# Substitutions in a nanobody against an Oscillospiraceae RNA-binding protein

A lysine marked one end of the site on the target, an RNA-binding protein from Oscillospiraceae, possibly represented here by a single domain. From this lysine, a largely extended loop ran toward a helical region with nonpolar side chains. The binder was a 126-residue nanobody. All structures and binding outcomes were computational estimates, and none was measured.

Target sequence: MELKGVVAKSAAGHDKDSFYLVVRDDGEFCYIADGRRRKLEKPKRKNKKHLKPTKTVVDVSSVKTDKQLRGILKAFNNSSEED

Starting binder sequence: QVQLVESGGGLVQAGGSLRLSCAVSGRTSSSYPIGWFRQAPGKEREFVATISASGIIMLYADSVKGRFTISRDTAKNMVFLQMNSLKIEDTALYYCAVARRRSNIPRDGVEDYAYWGQGTQVTVSS

Here is the predicted structure of the unmutated complex.
Amino acid sequence: MELKGVVAKSAAGHDKDSFYLVVRDDGEFCYIADGRRRKLEKPKRKNKKHLKPTKTVVDVSSVKTDKQLRGILKAFNNSSEED
Amino acid sequence: QVQLVESGGGLVQAGGSLRLSCAVSGRTSSSYPIGWFRQAPGKEREFVATISASGIIMLYADSVKGRFTISRDTAKNMVFLQMNSLKIEDTALYYCAVARRRSNIPRDGVEDYAYWGQGTQVTVSS
């Protein structure tokens, strides 16, 4: 399944339990970024089996900066939603 | 007063495509998430897809992910649902709705939506 644009939770490694944007999908592997440790310019390669996709999809072409990506993902990491 | 008018429904063969449109008017709908929901006969209204005010963040029900795409044109106050690879199970009355509250993340609950259109019928035949 194509995961480009999907927000996913990592199930393994140092990235475990944090949310990432899948910026590229190469079949068995994906490239993930969070605008912090995994910046848009240097996304980390991850096996898809180590990702837990969410229902949320982001228009990757509209995400231009690491700051913007951090903002998007921070909203997903918080259980308290803005009104 | 918010008004929503859905269009684009119809009869289509399984495997086919339709594009639904939702024209939103009234107070500033561009500040709120907007969603598509559907209701088949004898079933409760269920979440299909929702999109944030900015149009950058979308939610999809598992049953439609990969087949349906929600988008919006904020300048024209329009929201669209592109439905591909339609299945008989997609037959339903499709509603457009505006969220009760502003949010950075669109919500998938019927109870989070305050204003609803009249619906447009989608019928998928074999």

Residues are numbered sequentially along each chain, without an antibody numbering scheme. Initially, binder residues Ile56, Met58 and Tyr60, in and just after CDR2, formed backbone hydrogen bonds with target Asp59, Val57 and Lys55, respectively. In CDR3, binder Ile105 rested on target Ala75, and Asp108 formed a salt bridge with target Lys55. Each variant was made from, and compared with, the incumbent, meaning the best design up to that point.

## I105V

With I105V, the binder was predicted to rank alongside the incumbent, which was retained. Valine lay against target Ala75 as isoleucine had, suggesting that the extra carbon contributed little.

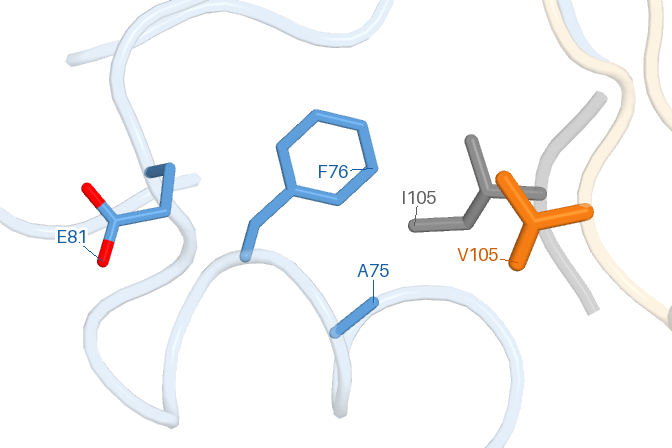
I105V near target Ala75, Phe76 and Glu81, with the old side chain in gray, the new one in orange and target residues in blue. Dashes in these pictures mark polar contacts in a single prediction; the text follows the consensus of the predictions, so the two can differ.

## R107N

R107N left the nanobody an equally good binder in the prediction and was not kept. Neither arginine nor asparagine at this CDR3 position touched the target consistently, so losing the positive charge probably cost little.

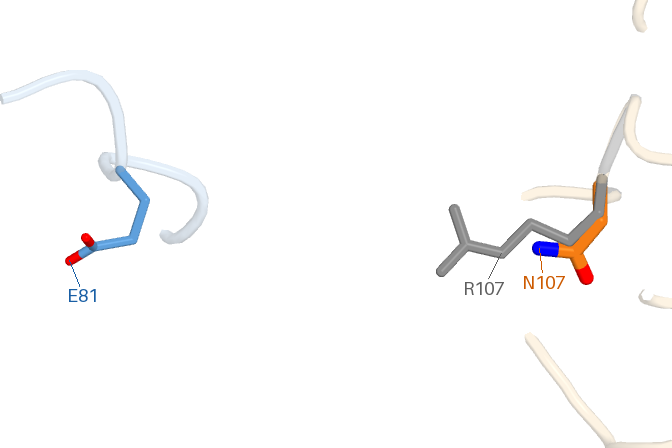
R107N shown with target Glu81.

## I56T

The CDR2 substitution I56T weakened predicted binding and was discarded. Binder Ile56 had packed against target Ser62 while pairing its backbone with Asp59, whereas the variant had no reliable pose. Threonine can form the same backbone bond, so its smaller, more polar side chain was the likely cause.

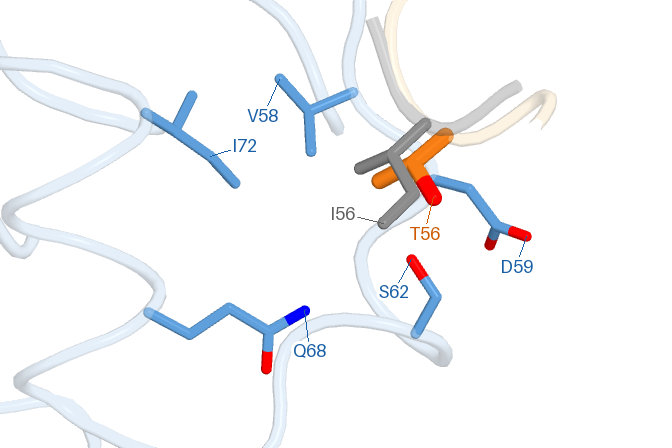
I56T among target Val58, Asp59, Ser62, Gln68 and Ile72.

## R102Y

Predicted binding after R102Y was on par with that of the incumbent, which stood. Like the arginine it replaced in CDR3, the tyrosine found no lasting partner on the target.

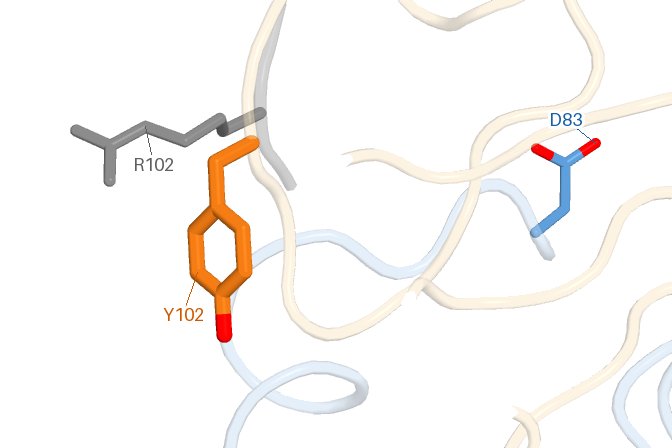
R102Y shown with target Asp83.

## R107T

R107T gave no change in predicted binding and was not adopted. Threonine, like arginine and asparagine, made no stable target contact, consistent with a tolerant position outside the interface.

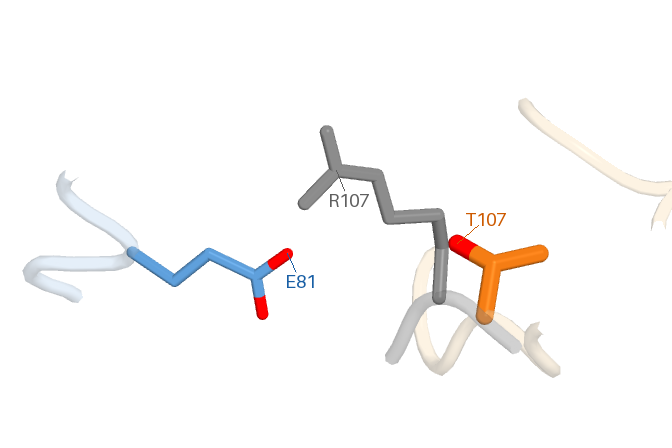
R107T shown with target Glu81.

## I57T/S103A/I105A

With I57T/S103A/I105A, the binder was predicted to rank below the incumbent, and the set was dropped. Binder Ile57 and Ile105 had covered target Ile72 and Ala75, respectively, while Ser103 had no regular contact. The variant could not be placed with confidence. Reduced nonpolar packing was a plausible cause, but no single substitution could be blamed.

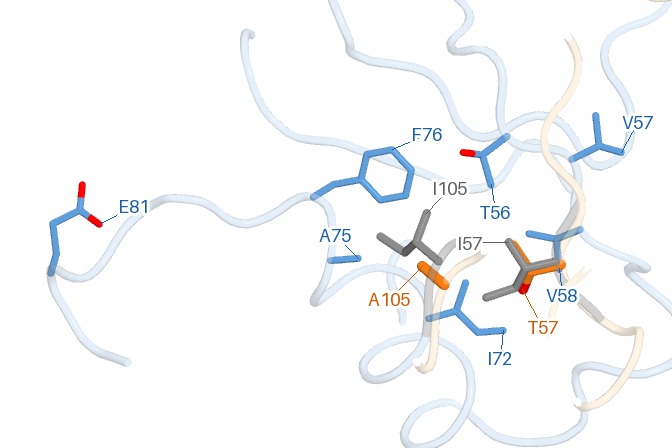
I57T and I105A with target Thr56, Val57, Val58, Ile72, Ala75 and Phe76.

## M58W

M58W made the nanobody a much stronger binder in the prediction and became the incumbent. Tryptophan preserved methionine's backbone hydrogen bond and packing with target Val57, and also reached target Asp59. Binder Ile57 gained contact with target Val58, while binder Tyr60 stopped packing on target Val57. The broad indole ring probably covered more of the extended loop than the slender methionine could.

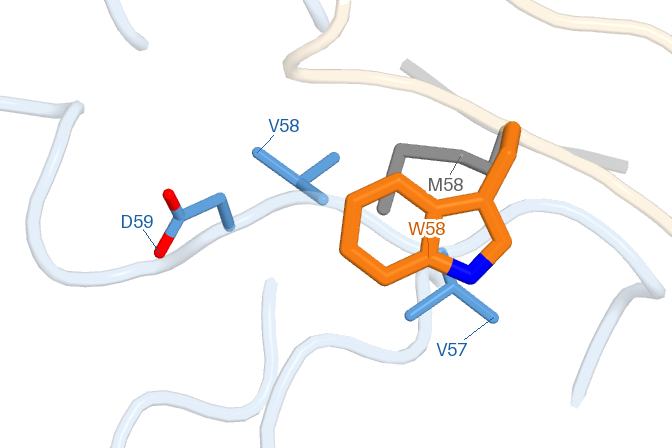
M58W beside target Val57, Val58 and Asp59.

## L59T/R100K/V110P

L59T/R100K/V110P, spanning CDR2 and CDR3, weakened predicted binding and was not carried forward. Binder Leu59 had packed on target Lys55 and Thr56. Threonine kept the former contact and replaced the latter with a hydrogen bond. Binder positions 100 and 110 had no persistent target contact before or after, and the individual contributions were unresolved.

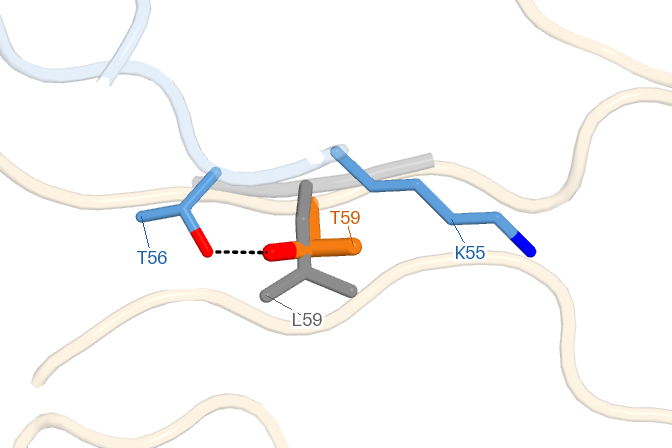
L59T beside target Lys55 and Thr56.

## L59T

Predicted binding after L59T alone was far worse than that of the incumbent, so leucine stayed. Threonine still lay against target Lys55 but neither packed on nor hydrogen-bonded to target Thr56. In this background, the shorter side chain apparently gave up a useful contact without compensation.

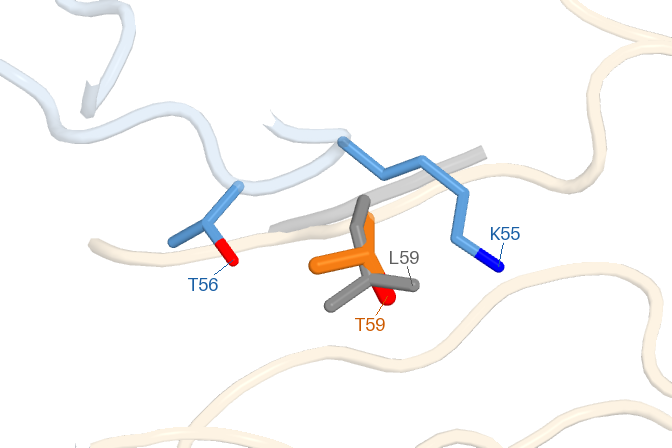
The single substitution L59T with target Lys55 and Thr56.

## I57A

I57A gave a far worse predicted binder and was discarded. Binder Ile57 had bridged target Val58 in the loop and Ile72 in the helix, whereas alanine reached only Val58. Nearby, binder Ile56 moved onto Ile72, and binder Pro106 replaced Leu59 against target Thr56. A methyl group was probably too small to fill the nonpolar space between loop and helix.

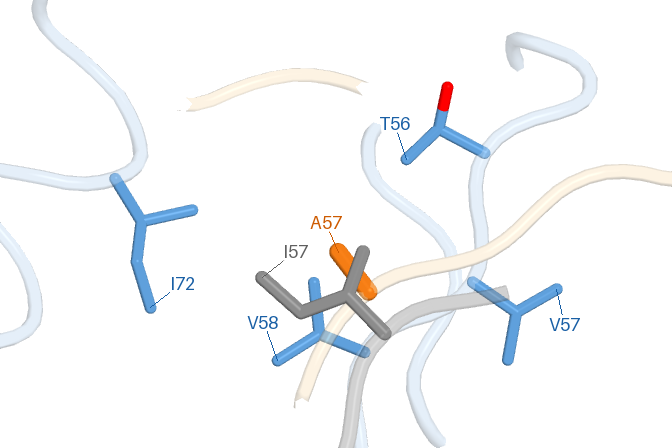
I57A among target Thr56, Val57, Val58 and Ile72.

## I56K/I105T/R107I

With I56K/I105T/R107I, the binder was predicted to rank far below the incumbent, which was retained. Binder Ile56 had engaged target Asp59 and Ser62, Ile105 by now covered target Ile72, Ala75 and Phe76, and Arg107 had no steady partner. No dependable pose emerged for the variant. Charged and polar groups in place of packed isoleucines may have been responsible, although the effects were not separated.

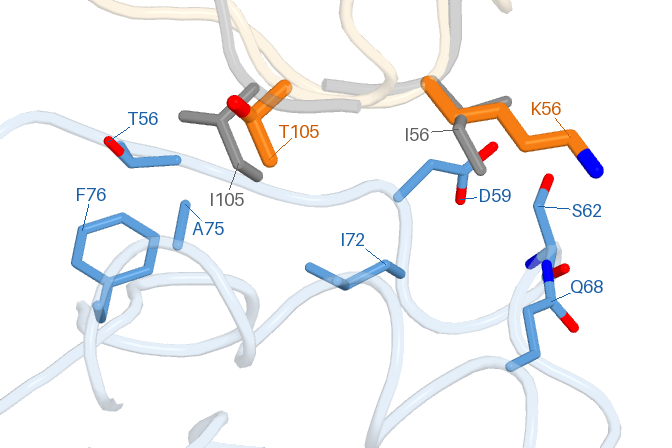
I56K and I105T, overlaid on the earlier design's pose, with target Thr56, Asp59, Ser62, Ile72, Ala75 and Phe76.

## P106L

P106L left the nanobody a stronger predicted binder and was carried forward. Neither proline nor leucine held a direct contact with the target. However, binder Arg102 gained a salt bridge with target Asp83, and Asn104 gained a hydrogen bond to the backbone of target Ile72, while binder Leu59 lost contact with target Thr56. Removing proline's backbone constraint may have let CDR3 settle differently against the helix.

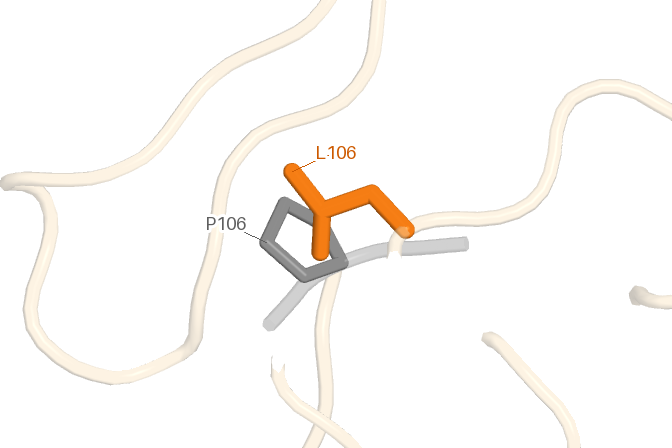
P106L, with no target residue close enough to be drawn.

## L59T in the M58W/P106L background

Here the CDR2 substitution L59T strengthened predicted binding and entered the incumbent. Leucine had been packing only on target Lys55, which threonine merely grazed. The prior loss of the target Thr56 contact may have removed the earlier penalty for this substitution, but the contacts did not explain the gain.

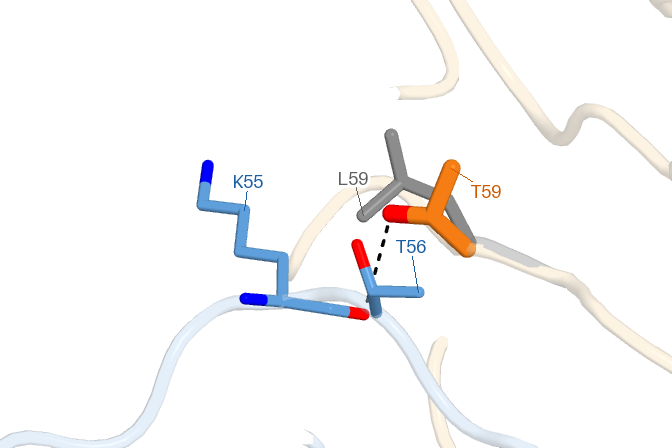
L59T in this background, beside target Lys55 and Thr56.

## I57L/T59V/I105V

Predicted binding after I57L/T59V/I105V was better than that of the incumbent, and all three substitutions were kept. Binder Leu57 added target Thr56 to isoleucine's contacts with Val58 and Ile72. Binder Val59, with a methyl in place of threonine's hydroxyl, packed on target Lys55 and Thr56. Val105 retained target Ala75 and Phe76, and binder Asp108 regained its salt bridge with Lys55. Fuller nonpolar coverage of the loop may have helped, but the gain belonged to the set.

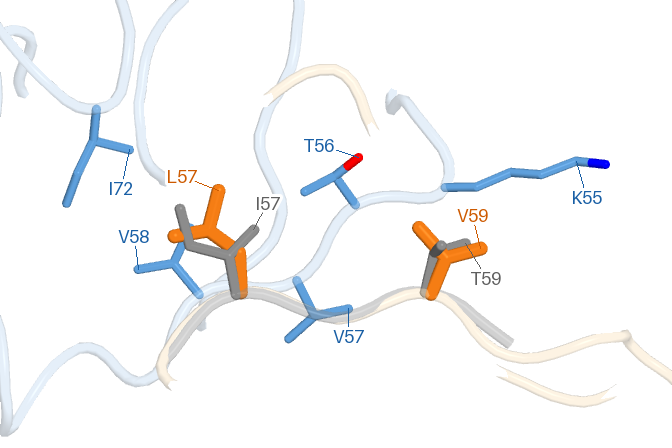
I57L and T59V with target Lys55, Thr56, Val57, Val58 and Ile72.

## W58Y/S103H/N104L

W58Y/S103H/N104L gave a worse predicted binder and was not adopted. Tyrosine kept tryptophan's backbone bond and packing with target Val57 but no longer reached Asp59. Binder His103 packed on target Ala75, whereas serine had only brushed Ala75 and Asp83. Leu104 also lay on Ala75, but lacked asparagine's hydrogen bond to the target Ile72 backbone. Either the smaller ring or the missing bond could have outweighed the added packing.

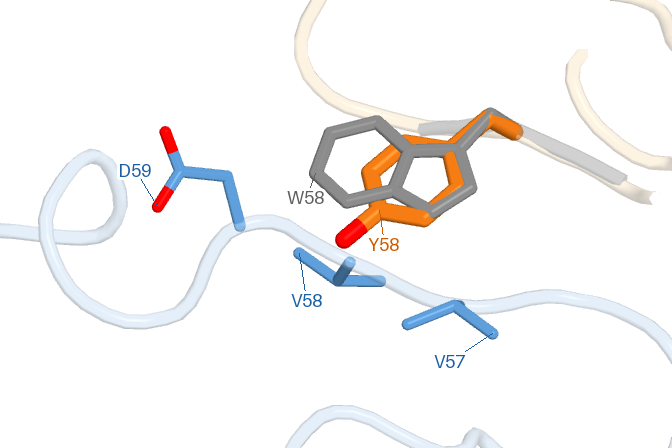
W58Y beside target Val57, Val58 and Asp59.

## L57V

With L57V, the binder was predicted to rank alongside the incumbent, so leucine remained. Valine kept contact with target Val58 but lost Thr56 and Ile72. The salt bridge from binder Asp108 to target Lys55 also disappeared, while binder Ile56 gained packing on target Asp59. The contacts did not readily explain the tie. Given the alanine result, branched nonpolar bulk may have mattered more than reaching Ile72 itself.

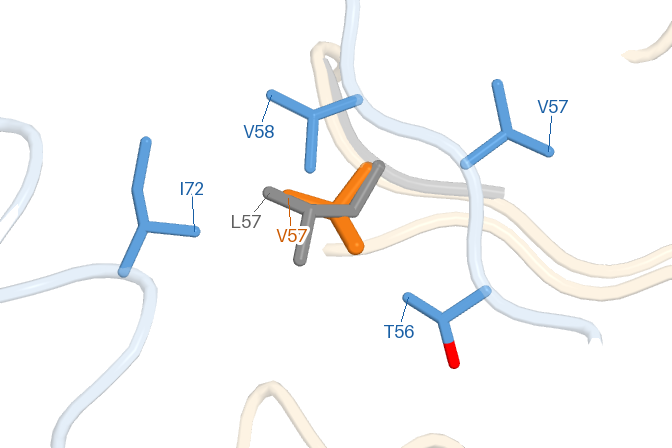
L57V among target Thr56, Val57, Val58 and Ile72.

## V105I

V105I left the nanobody an equally good predicted binder, and valine was retained. Both side chains packed on target Ala75 and Phe76, in agreement with the neutral reverse exchange in the starting design.

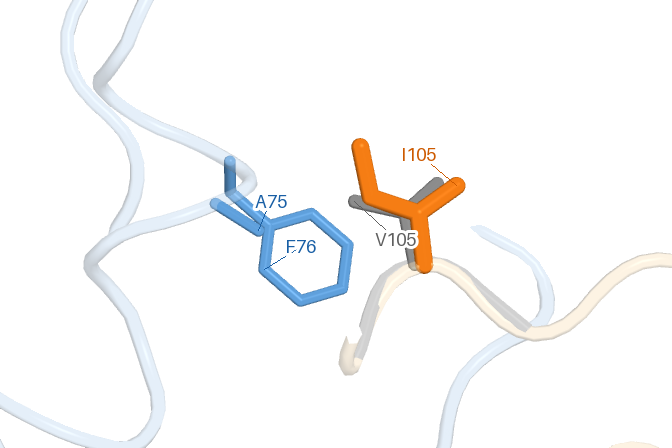
V105I against target Ala75 and Phe76.

## The final design and the preferences of the site

The best design overall carried I57L/M58W/L59V/I105V/P106L. It was predicted to bind far better than the starting nanobody, with a confidently modelled interface.

Final binder sequence: QVQLVESGGGLVQAGGSLRLSCAVSGRTSSSYPIGWFRQAPGKEREFVATISASGILWVYADSVKGRFTISRDTAKNMVFLQMNSLKIEDTALYYCAVARRRSNVLRDGVEDYAYWGQGTQVTVSS

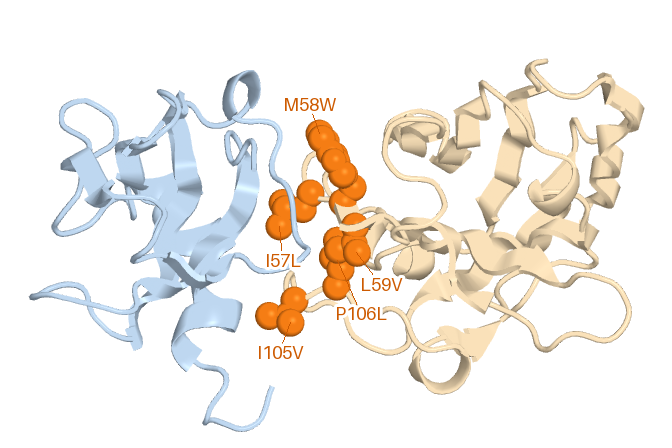
The final complex, with the target in pale blue, the binder in pale orange and side chains that differ from the start as orange spheres.

The predictions favored a CDR2 that paired its backbone with target Val57 and Asp59 and covered the loop with nonpolar side chains. At binder position 58 they favored a large aromatic residue, with tryptophan giving the largest predicted gain of any single substitution. Position 56 preferred isoleucine against target Ser62. Position 57, beside target Val58, accepted isoleucine, leucine or valine. Valine at position 59 covered target Lys55 and Thr56, but the preference there depended on the surrounding sequence.

In CDR3, the predictions favored valine or isoleucine at position 105 against target Ala75 and Phe76, and leucine over proline at 106. Binder Asn104 bonded to the target Ile72 backbone and Asp108 paired with target Lys55, although neither was tested alone and the salt bridge could be lost without a predicted penalty. The single substitutions at positions 102 and 107 offered no advantage.

The modelled outcomes argued against threonine at binder position 56 and alanine at 57. They also cautioned against combinations that placed small or polar residues at 56, 57 and 105, or that replaced Trp58 and Asn104 together.